# An antibody interface around an alanine of a PqqD family protein

An alanine near the end of a helix was the most distinctive residue of this site: although its side chain is only a methyl group, both antibody chains converged on it. The target was a PqqD family protein from Entotheonella, or possibly one domain of it, and the binder was an antibody Fv with a heavy chain (HC) and a light chain (LC). All structures and binding changes described here were computed by a model, and none was measured.

Target sequence: MKNETFILQPESRLCRSDRILTQQADDTMILLSIHSGQYYELNEVGHCVWELCDGTKRVDEMIAMVCATYEAPAEVIRADVMTLLQDLIEEKLLFLAEVP

Starting design: VH: DVQLQESGPSLVKPSQTLSLTCSVTGDSISDGVWSWIRKFPGNRLEYMGYVFRADTTAYNPSLKSRISITRDTSKNQYYLDLNSVTTEDTATYYCANFSRGYWGQGTLVTVSA VL: DIVLTQSPATLSVTPGNSVSLSCRASQSVSSALHWYQQKSHESPRLLIKAATTRMSGIPSRFSGSGSGTDFTLSINSVETEDFGMYFCQQLFSPNFTFGGGTKLEIK

A model of the two together, with the target as the first chain:
Amino acid sequence: MKNETFILQPESRLCRSDRILTQQADDTMILLSIHSGQYYELNEVGHCVWELCDGTKRVDEMIAMVCATYEAPAEVIRADVMTLLQDLIEEKLLFLAEVP
Amino acid sequence: DVQLQESGPSLVKPSQTLSLTCSVTGDSISDGVWSWIRKFPGNRLEYMGYVFRADTTAYNPSLKSRISITRDTSKNQYYLDLNSVTTEDTATYYCANFSRGYWGQGTLVTVSA
Amino acid sequence: DIVLTQSPATLSVTPGNSVSLSCRASQSVSSALHWYQQKSHESPRLLIKAATTRMSGIPSRFSGSGSGTDFTLSINSVETEDFGMYFCQQLFSPNFTFGGGTKLEIK
């Protein structure tokens, strides 16, 4: 799994793992993996992206939402969101959803 | 510094296609989310849809069979086409980029026989 | 679609008093909510983006709070220029829906 090349496509949809505990701390969401016991911190934008990963939204739709909500260059947003999503997939906090 | 300007007909007959242009100056439309919104008599705002990079789009489900939003980055313009209009499509139409608060001044389109 | 319910529909206030406008979402929209002011014959003016971030040039008497499903726009010491329509908009789901609006009028 970790040794496979993974390329996240614009049409991909992502689901959150159900083996995660979450806690809000000020401006930060903390994710705790029940399986690994590790903590992950998300800022406000990361928290919003995490909540978007409900299996129903394409990656390109999530990027458009962030671009519509926050003022930053869209290519910077796209790169940051893609990096976040790939990191969360690698940590097994997100999984690819099946196309309905 | 940045200006959005809607242009197109102010009167359209039922069953025709409503076509509008948003001309953008002071910023490039190749980046960002570029939307169409309409305001009905009685102050109800309805989101219609957007065009985004790589020409990806999302549309209001109630309009999905009739709406097309496209762009021409070489002219720095994006477009609304709404097919098969009825008098219920009478509204003020706006183009907008929400993250920076950019809105056009709006153009009233009346659908009347 | 995510439905935004704004209350009250009309709010009458004497200038100098403070008010709160409510926007409730039918499901969580996280912090992806904008507040607009629209005066007669004008385009909407973005006041607050992402639930709490006041836009440049907006007076400090405007503030936004909330996340998830319950959001509030507060106006401390309303001034005569503040009368008009106020709308919320969610940007969490691609059909970026608007609330029905609250009319702020002089008492």

Numbering runs sequentially along each chain, following no antibody scheme, and residues without an HC or LC label belong to the target. The alanine, Ala68, initially lay against HC Val33, HC Ser99, LC Leu91 and LC Phe96. Each mutant carried one edit and was compared with the reference, the best design up to that point.

## Ala68 and the heavy-chain flank

Changing HC serine 99 to tyrosine, in CDR-H3, was predicted to be damaging. The serine had rested on Ala68, with hydrogen bonds to the backbone of Cys67 and Ala68. The mutant could not be placed reliably on the target, so its contacts were unknown, but a ring may have been too large for so close an approach.

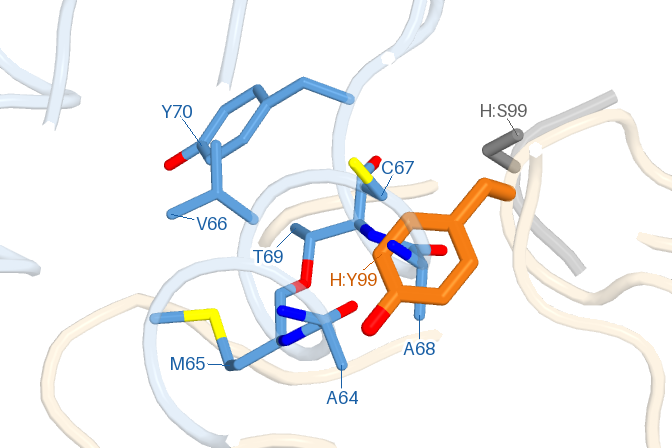
HC serine 99 to tyrosine, overlaid on the reference pose near Cys67 and Ala68, with the old side chain gray, the new one orange and target residues blue. Each close-up shows one of several predicted models, with close polar atoms joined by dashes; the text counts only contacts that most of the models share.

The edit of HC arginine 53 to tyrosine, in CDR-H2, came out ahead in the prediction. The arginine had formed a salt bridge with Glu75 but also lay near the like charge of Arg78. Tyrosine gave up the bridge and packed on Arg78, while HC Thr56 came into contact with Asp60. Replacing repulsion with a neutral ring probably outweighed the lost ion pair. This mutant became the reference.

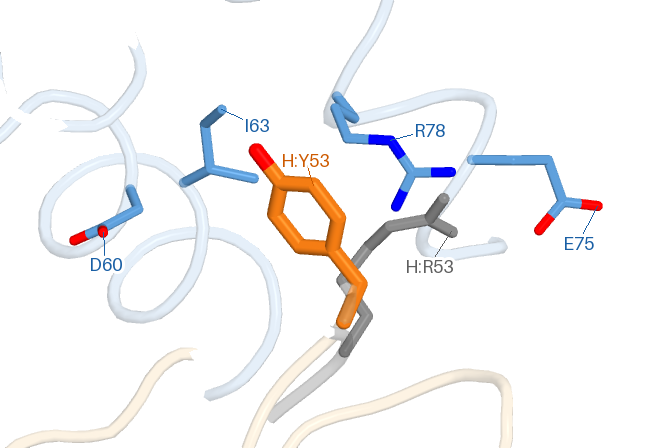
HC arginine 53 to tyrosine, shown with Asp60, Ile63, Glu75 and Arg78.

Changing LC leucine 91 to tyrosine, in CDR-L3, produced a large predicted loss. Leucine had supplied a nonpolar surface for the methyl group of Ala68. No dependable pose emerged for the mutant; the longer, more rigid tyrosine plausibly crowded the space that the helix occupied.

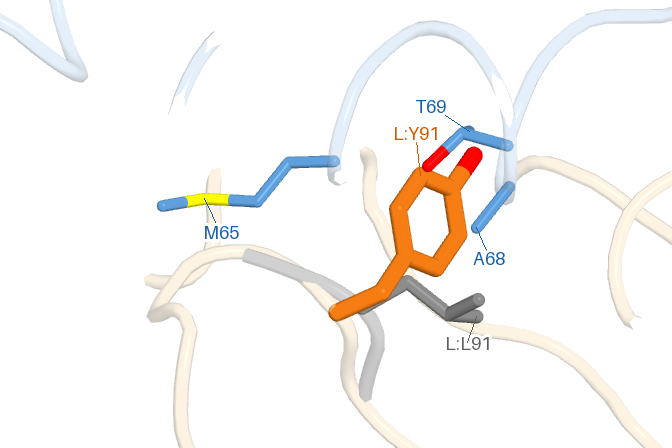
LC leucine 91 to tyrosine, superimposed on the reference pose beside Met65, Ala68 and Thr69.

With HC glycine 32 to valine, in CDR-H1, computed binding stayed about level. Glycine had only grazed Ala74, and valine made no lasting contact with the target, so the added bulk apparently found nothing to cover. Elsewhere, LC Ser31 settled against Glu44. The edit was not kept.

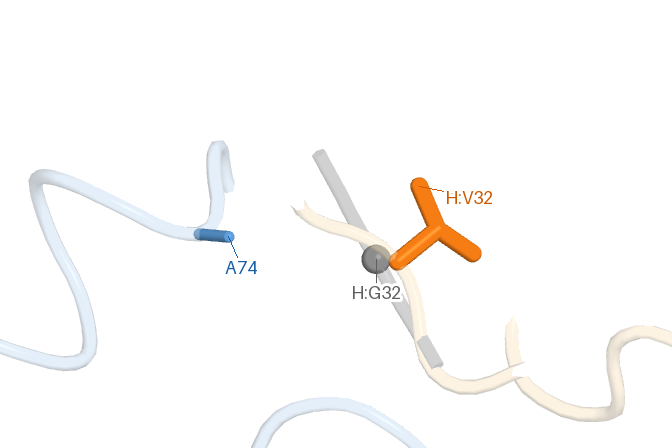
HC glycine 32 to valine, shown with Ala74.

Changing HC serine 99 to isoleucine lowered computed binding. Isoleucine retained the packing on Ala68 and extended it to Thr69, Tyr70 and Glu71, yet the broader contact brought no benefit. Together with the tyrosine result, this suggested that a small side chain fitted best where the target's helix turned into a loop.

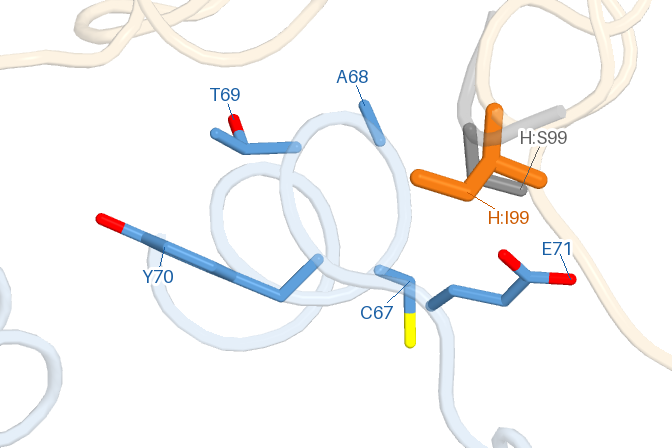
HC serine 99 to isoleucine, beside the stretch from Cys67 to Glu71.

## The helix face from Glu61 to Met65

Changing LC proline 94 to threonine, in CDR-L3, was predicted to be advantageous. Proline had packed on Glu61 and Met65, whereas threonine kept only Glu61, and HC Thr56 withdrew from Asp60. These contacts did not explain the gain, although a polar side chain or a less constrained backbone might have suited the position. The edit joined HC Tyr53 in the new reference.

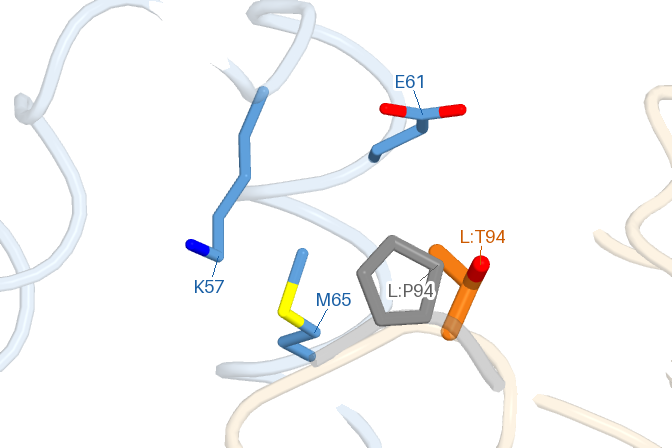
LC proline 94 to threonine, shown with Lys57, Glu61 and Met65.

The edit of HC tyrosine 50 to leucine, in CDR-H2, came out behind in the prediction. Both side chains packed on Ala64, but their surroundings differed. Packing was lost between HC Asp31 and Ala74, HC Phe52 and Cys67, and LC Thr94 and Glu61. In exchange, HC Thr56 met Asp60 and HC Thr57 formed a backbone hydrogen bond with Arg58, whose positive charge now lay near HC Lys64. The tyrosine ring may therefore have helped set the angle at which the antibody sat.

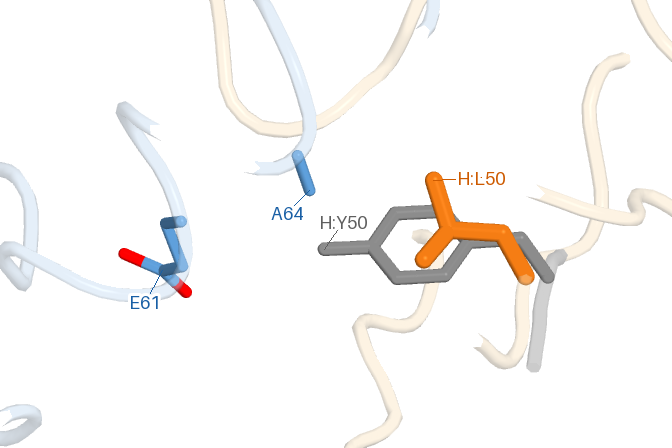
HC tyrosine 50 to leucine, shown with Glu61 and Ala64.

## The surface facing the light chain

Changing LC serine 31 to lysine, in CDR-L1, was predicted to be tolerated, with no clear gain. Serine had brushed Glu44 and Tyr70; lysine packed on Glu44 and formed a salt bridge with it, while HC Val33 lost contact with Cys67. An ion pair at the rim competes with water, which may explain why it added so little.

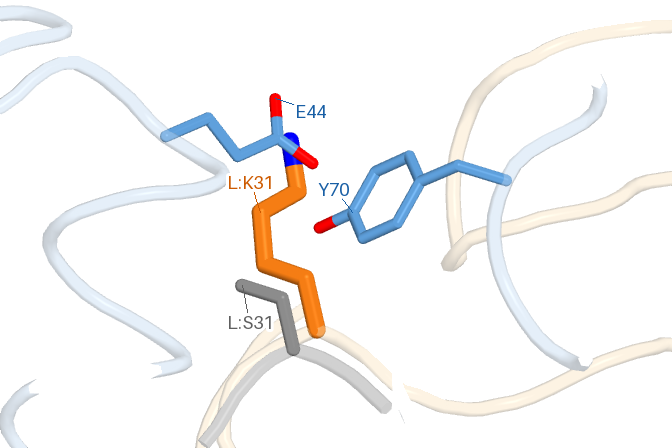
LC serine 31 to lysine, shown with Glu44 and Tyr70.

The edit of LC serine 31 to isoleucine also left computed binding essentially unchanged. Isoleucine lay against both Glu44 and Tyr70, and HC Ser99 gained contact with Tyr70. Since neither charge nor hydrophobic bulk altered the outcome, the position appeared permissive, and the reference kept its serine.

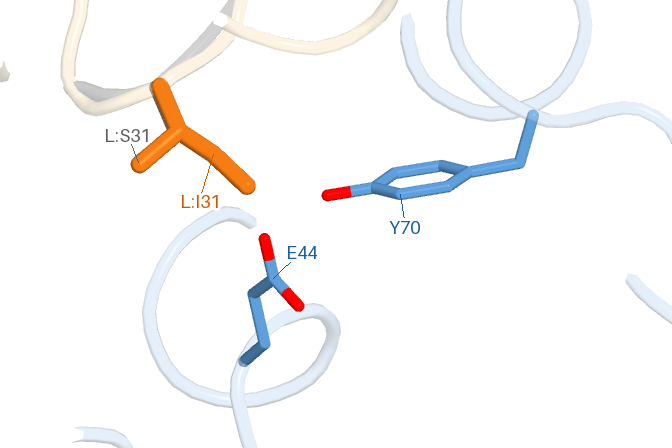
LC serine 31 to isoleucine, shown with Glu44 and Tyr70.

Changing LC serine 93 to lysine, in CDR-L3, was predicted to be very harmful. Serine had made only glancing contact with Met65, and lysine had no stable partner on the target. So small a change in contacts left the size of the loss unexplained, though a disturbance of the loop was possible.

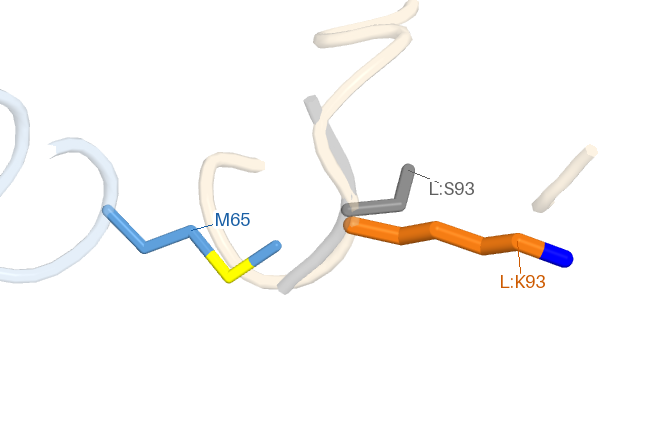
LC serine 93 to lysine, shown with Met65.

Changing LC alanine 32 to lysine, in CDR-L1, gave a predicted loss. Alanine had scarcely reached Thr69, while lysine extended to Cys48, and HC Ser99 gained packing on Thr69 and Tyr70. However, LC His34 lost both its hydrogen bond to the Ala68 backbone and its packing on Thr69, and LC Ala50 parted from Tyr70. A charge without a partner was probably ill suited to this largely nonpolar surface.

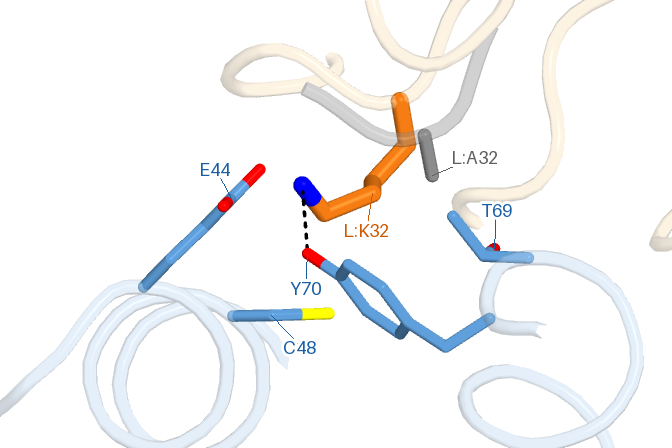
LC alanine 32 to lysine, among Glu44, Cys48, Thr69 and Tyr70.

With LC histidine 34 to tyrosine, at the end of CDR-L1, computed binding fell sharply. Tyrosine still packed on Thr69, but the hydrogen bond moved from the backbone of Ala68 to that of Thr69. LC Ala50 left Tyr70, and HC Phe52 picked up Ala74. The longer side chain seemed to displace the end of the helix from the position that histidine had supported.

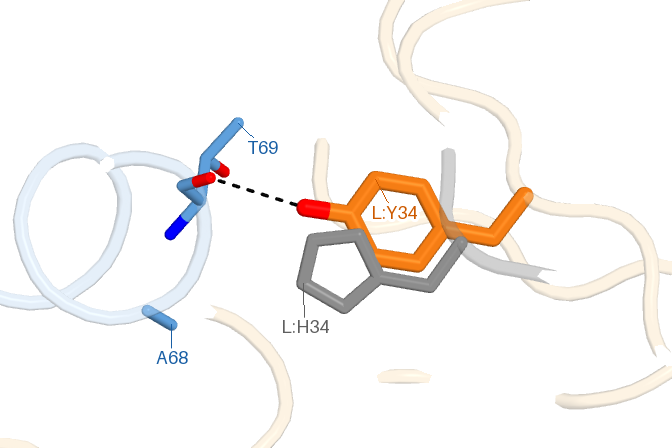
LC histidine 34 to tyrosine, shown with Ala68 and Thr69.

The edit of LC phenylalanine 92 to valine, in CDR-L3, came out far behind in the prediction. The ring had spread across Glu51, Leu52 and Lys57, whereas valine only skimmed Leu52, Lys57 and Met65. HC Val33 lost Cys67, HC Thr56 gained Asp60, and HC Asp31 bonded to the backbone of Glu75 while approaching its like charge. Hydrophobicity without the reach of the ring was apparently insufficient.

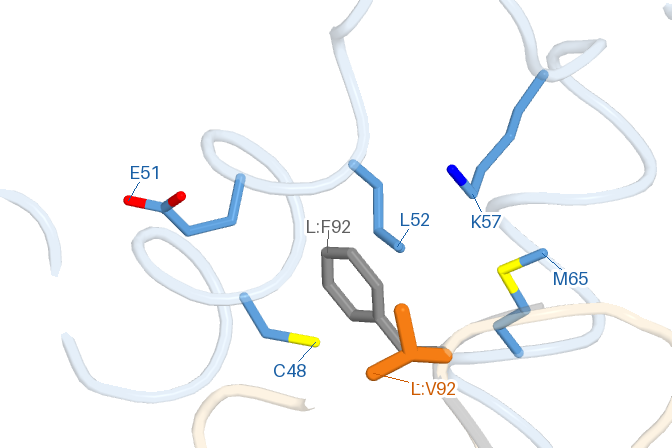
LC phenylalanine 92 to valine, among Cys48, Glu51, Leu52, Lys57 and Met65.

Changing LC phenylalanine 92 to aspartate was predicted to be damaging. Like valine, aspartate made only faint contact with Leu52, Lys57 and Met65, and it formed no salt bridge with the lysine. Packing of HC Val33 on Cys67 and LC Ala50 on Tyr70 disappeared, HC Asp31 neared the charge of Glu75, and HC Tyr53 and HC Thr56 met Ile63 and Asp60, respectively. Both substitutions pointed to a need for a broad side chain here.

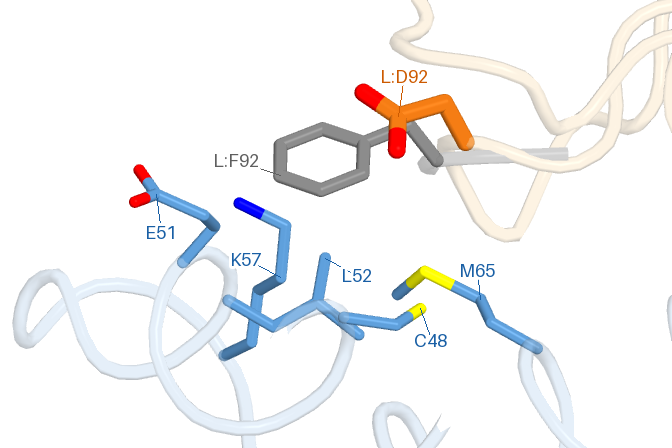
LC phenylalanine 92 to aspartate, among Cys48, Glu51, Leu52, Lys57 and Met65.

## Around Cys67 and Thr69

Changing HC serine 99 to tryptophan caused a large predicted loss. The serine's hydrogen bonds to the Cys67 and Ala68 backbone and its packing on Ala68 gave way to a complex too uncertain to interpret. Tyrosine, isoleucine and tryptophan had all fallen behind serine, the bulkiest by the widest margin, which was consistent with a shortage of room.

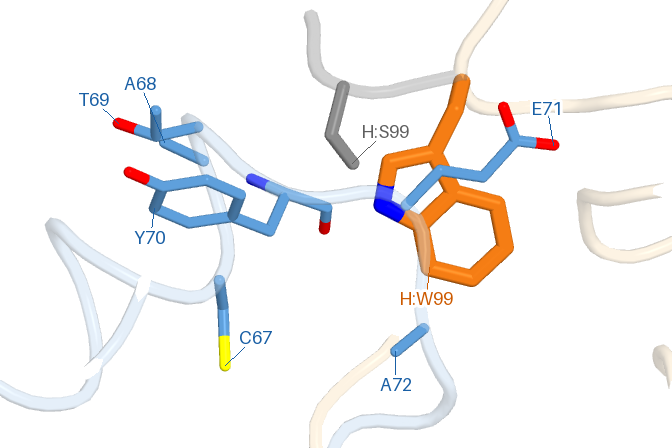
HC serine 99 to tryptophan, laid over the reference pose beside the stretch from Cys67 to Ala72.

The edit of LC alanine 32 to methionine was predicted to be helpful. Where alanine had hardly touched Thr69, methionine packed on Cys48, Leu52, Met65, Val66 and Thr69, apparently filling a nonpolar hollow between helices. HC Ser99 also gained Thr69 and Tyr70, but it had done so in the lysine mutant too. The contrast with that similarly long side chain suggested that the hollow rewarded reach only without charge. This mutant became the reference.

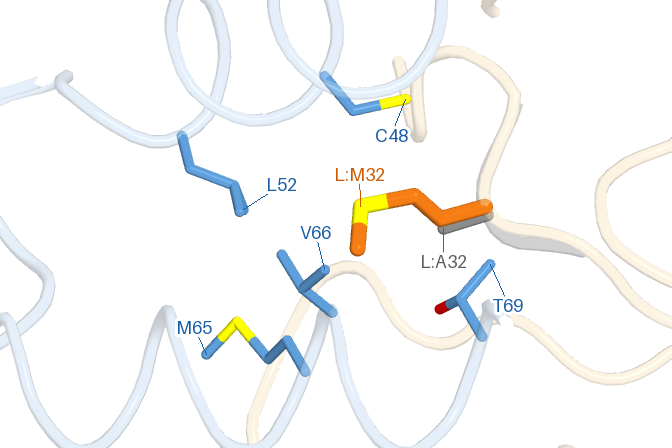
LC alanine 32 to methionine, among Cys48, Leu52, Met65, Val66 and Thr69.

Computed binding went down with the edit of HC phenylalanine 52 to lysine, in CDR-H2. The ring had covered Ile63, Ala64 and Cys67; lysine kept Ala64 but otherwise lay against Asp60. HC Asp31 exchanged its packing on Pro73 and its hydrogen bond to the Ala74 backbone for a bond to the Glu75 backbone and a salt bridge with Arg78. HC Val33 also lost Cys67. The new polar contacts apparently did not compensate for uncovering a hydrophobic patch.

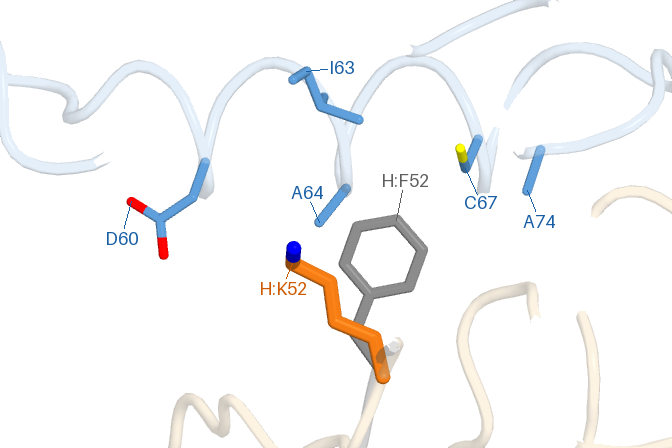
HC phenylalanine 52 to lysine, shown with Asp60, Ile63, Ala64, Cys67 and Ala74.

Changing HC phenylalanine 52 to tyrosine was predicted to be harmless but no improvement, and was not kept. Tyrosine lost Cys67 while remaining on Ile63 and Ala64. HC Asp31 and HC Val33 shifted just as they had with lysine, so those shifts alone were unlikely to explain the lysine loss. An aromatic ring over Ile63 was the more probable distinction.

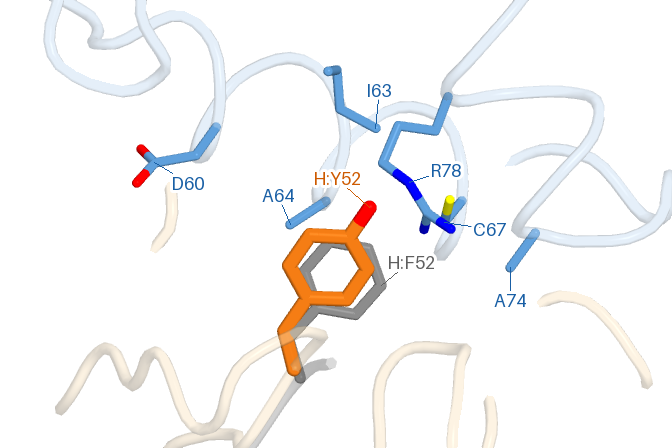
HC phenylalanine 52 to tyrosine, shown with Asp60, Ile63, Ala64, Cys67, Ala74 and Arg78.

## The interface as a whole

The best design combined HC arginine 53 to tyrosine, LC proline 94 to threonine and LC alanine 32 to methionine. It came out far ahead of the starting design in the prediction, and its interface was modelled with confidence.

Final design: VH: DVQLQESGPSLVKPSQTLSLTCSVTGDSISDGVWSWIRKFPGNRLEYMGYVFYADTTAYNPSLKSRISITRDTSKNQYYLDLNSVTTEDTATYYCANFSRGYWGQGTLVTVSA VL: DIVLTQSPATLSVTPGNSVSLSCRASQSVSSMLHWYQQKSHESPRLLIKAATTRMSGIPSRFSGSGSGTDFTLSINSVETEDFGMYFCQQLFSTNFTFGGGTKLEIK

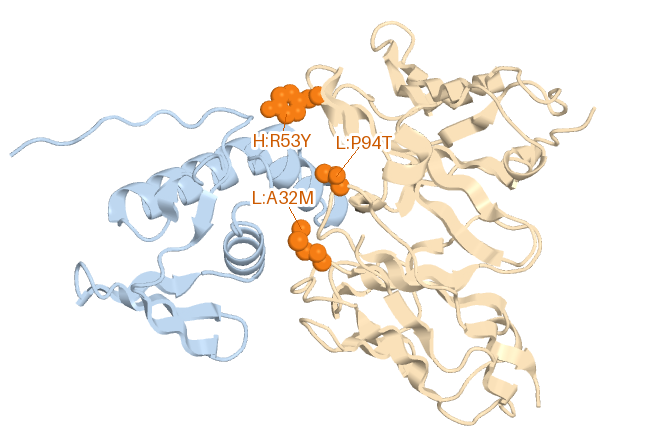
The final complex, with the target pale blue, the binder pale orange and the side chains that differ from the start as orange spheres.

The predictions favored a close fit around Ala68 and Thr69: a small serine at HC 99 and histidine at LC 34, both hydrogen bonded to the target backbone, with leucine at LC 91 against the alanine. On either side they favored nonpolar coverage, from methionine at LC 32 in the hollow lined by Cys48, Leu52, Met65 and Val66, and from aromatic rings at LC 92 over Leu52 and at HC 50 and HC 52 over Ala64 and Ile63. At the edges, they preferred tyrosine at HC 53 against Arg78 and threonine at LC 94 beside Glu61, and were largely indifferent to the edits at HC 32 and LC 31.

By the same predictions, a binder should avoid larger side chains at HC 99, LC 34 and LC 91, the loss of any of those aromatic rings, and positive charge at HC 52, HC 53, LC 32 or LC 93. Added contacts were not enough in themselves: the modelled site favored uncharged packing on its hydrophobic patches that left the end of the helix uncrowded.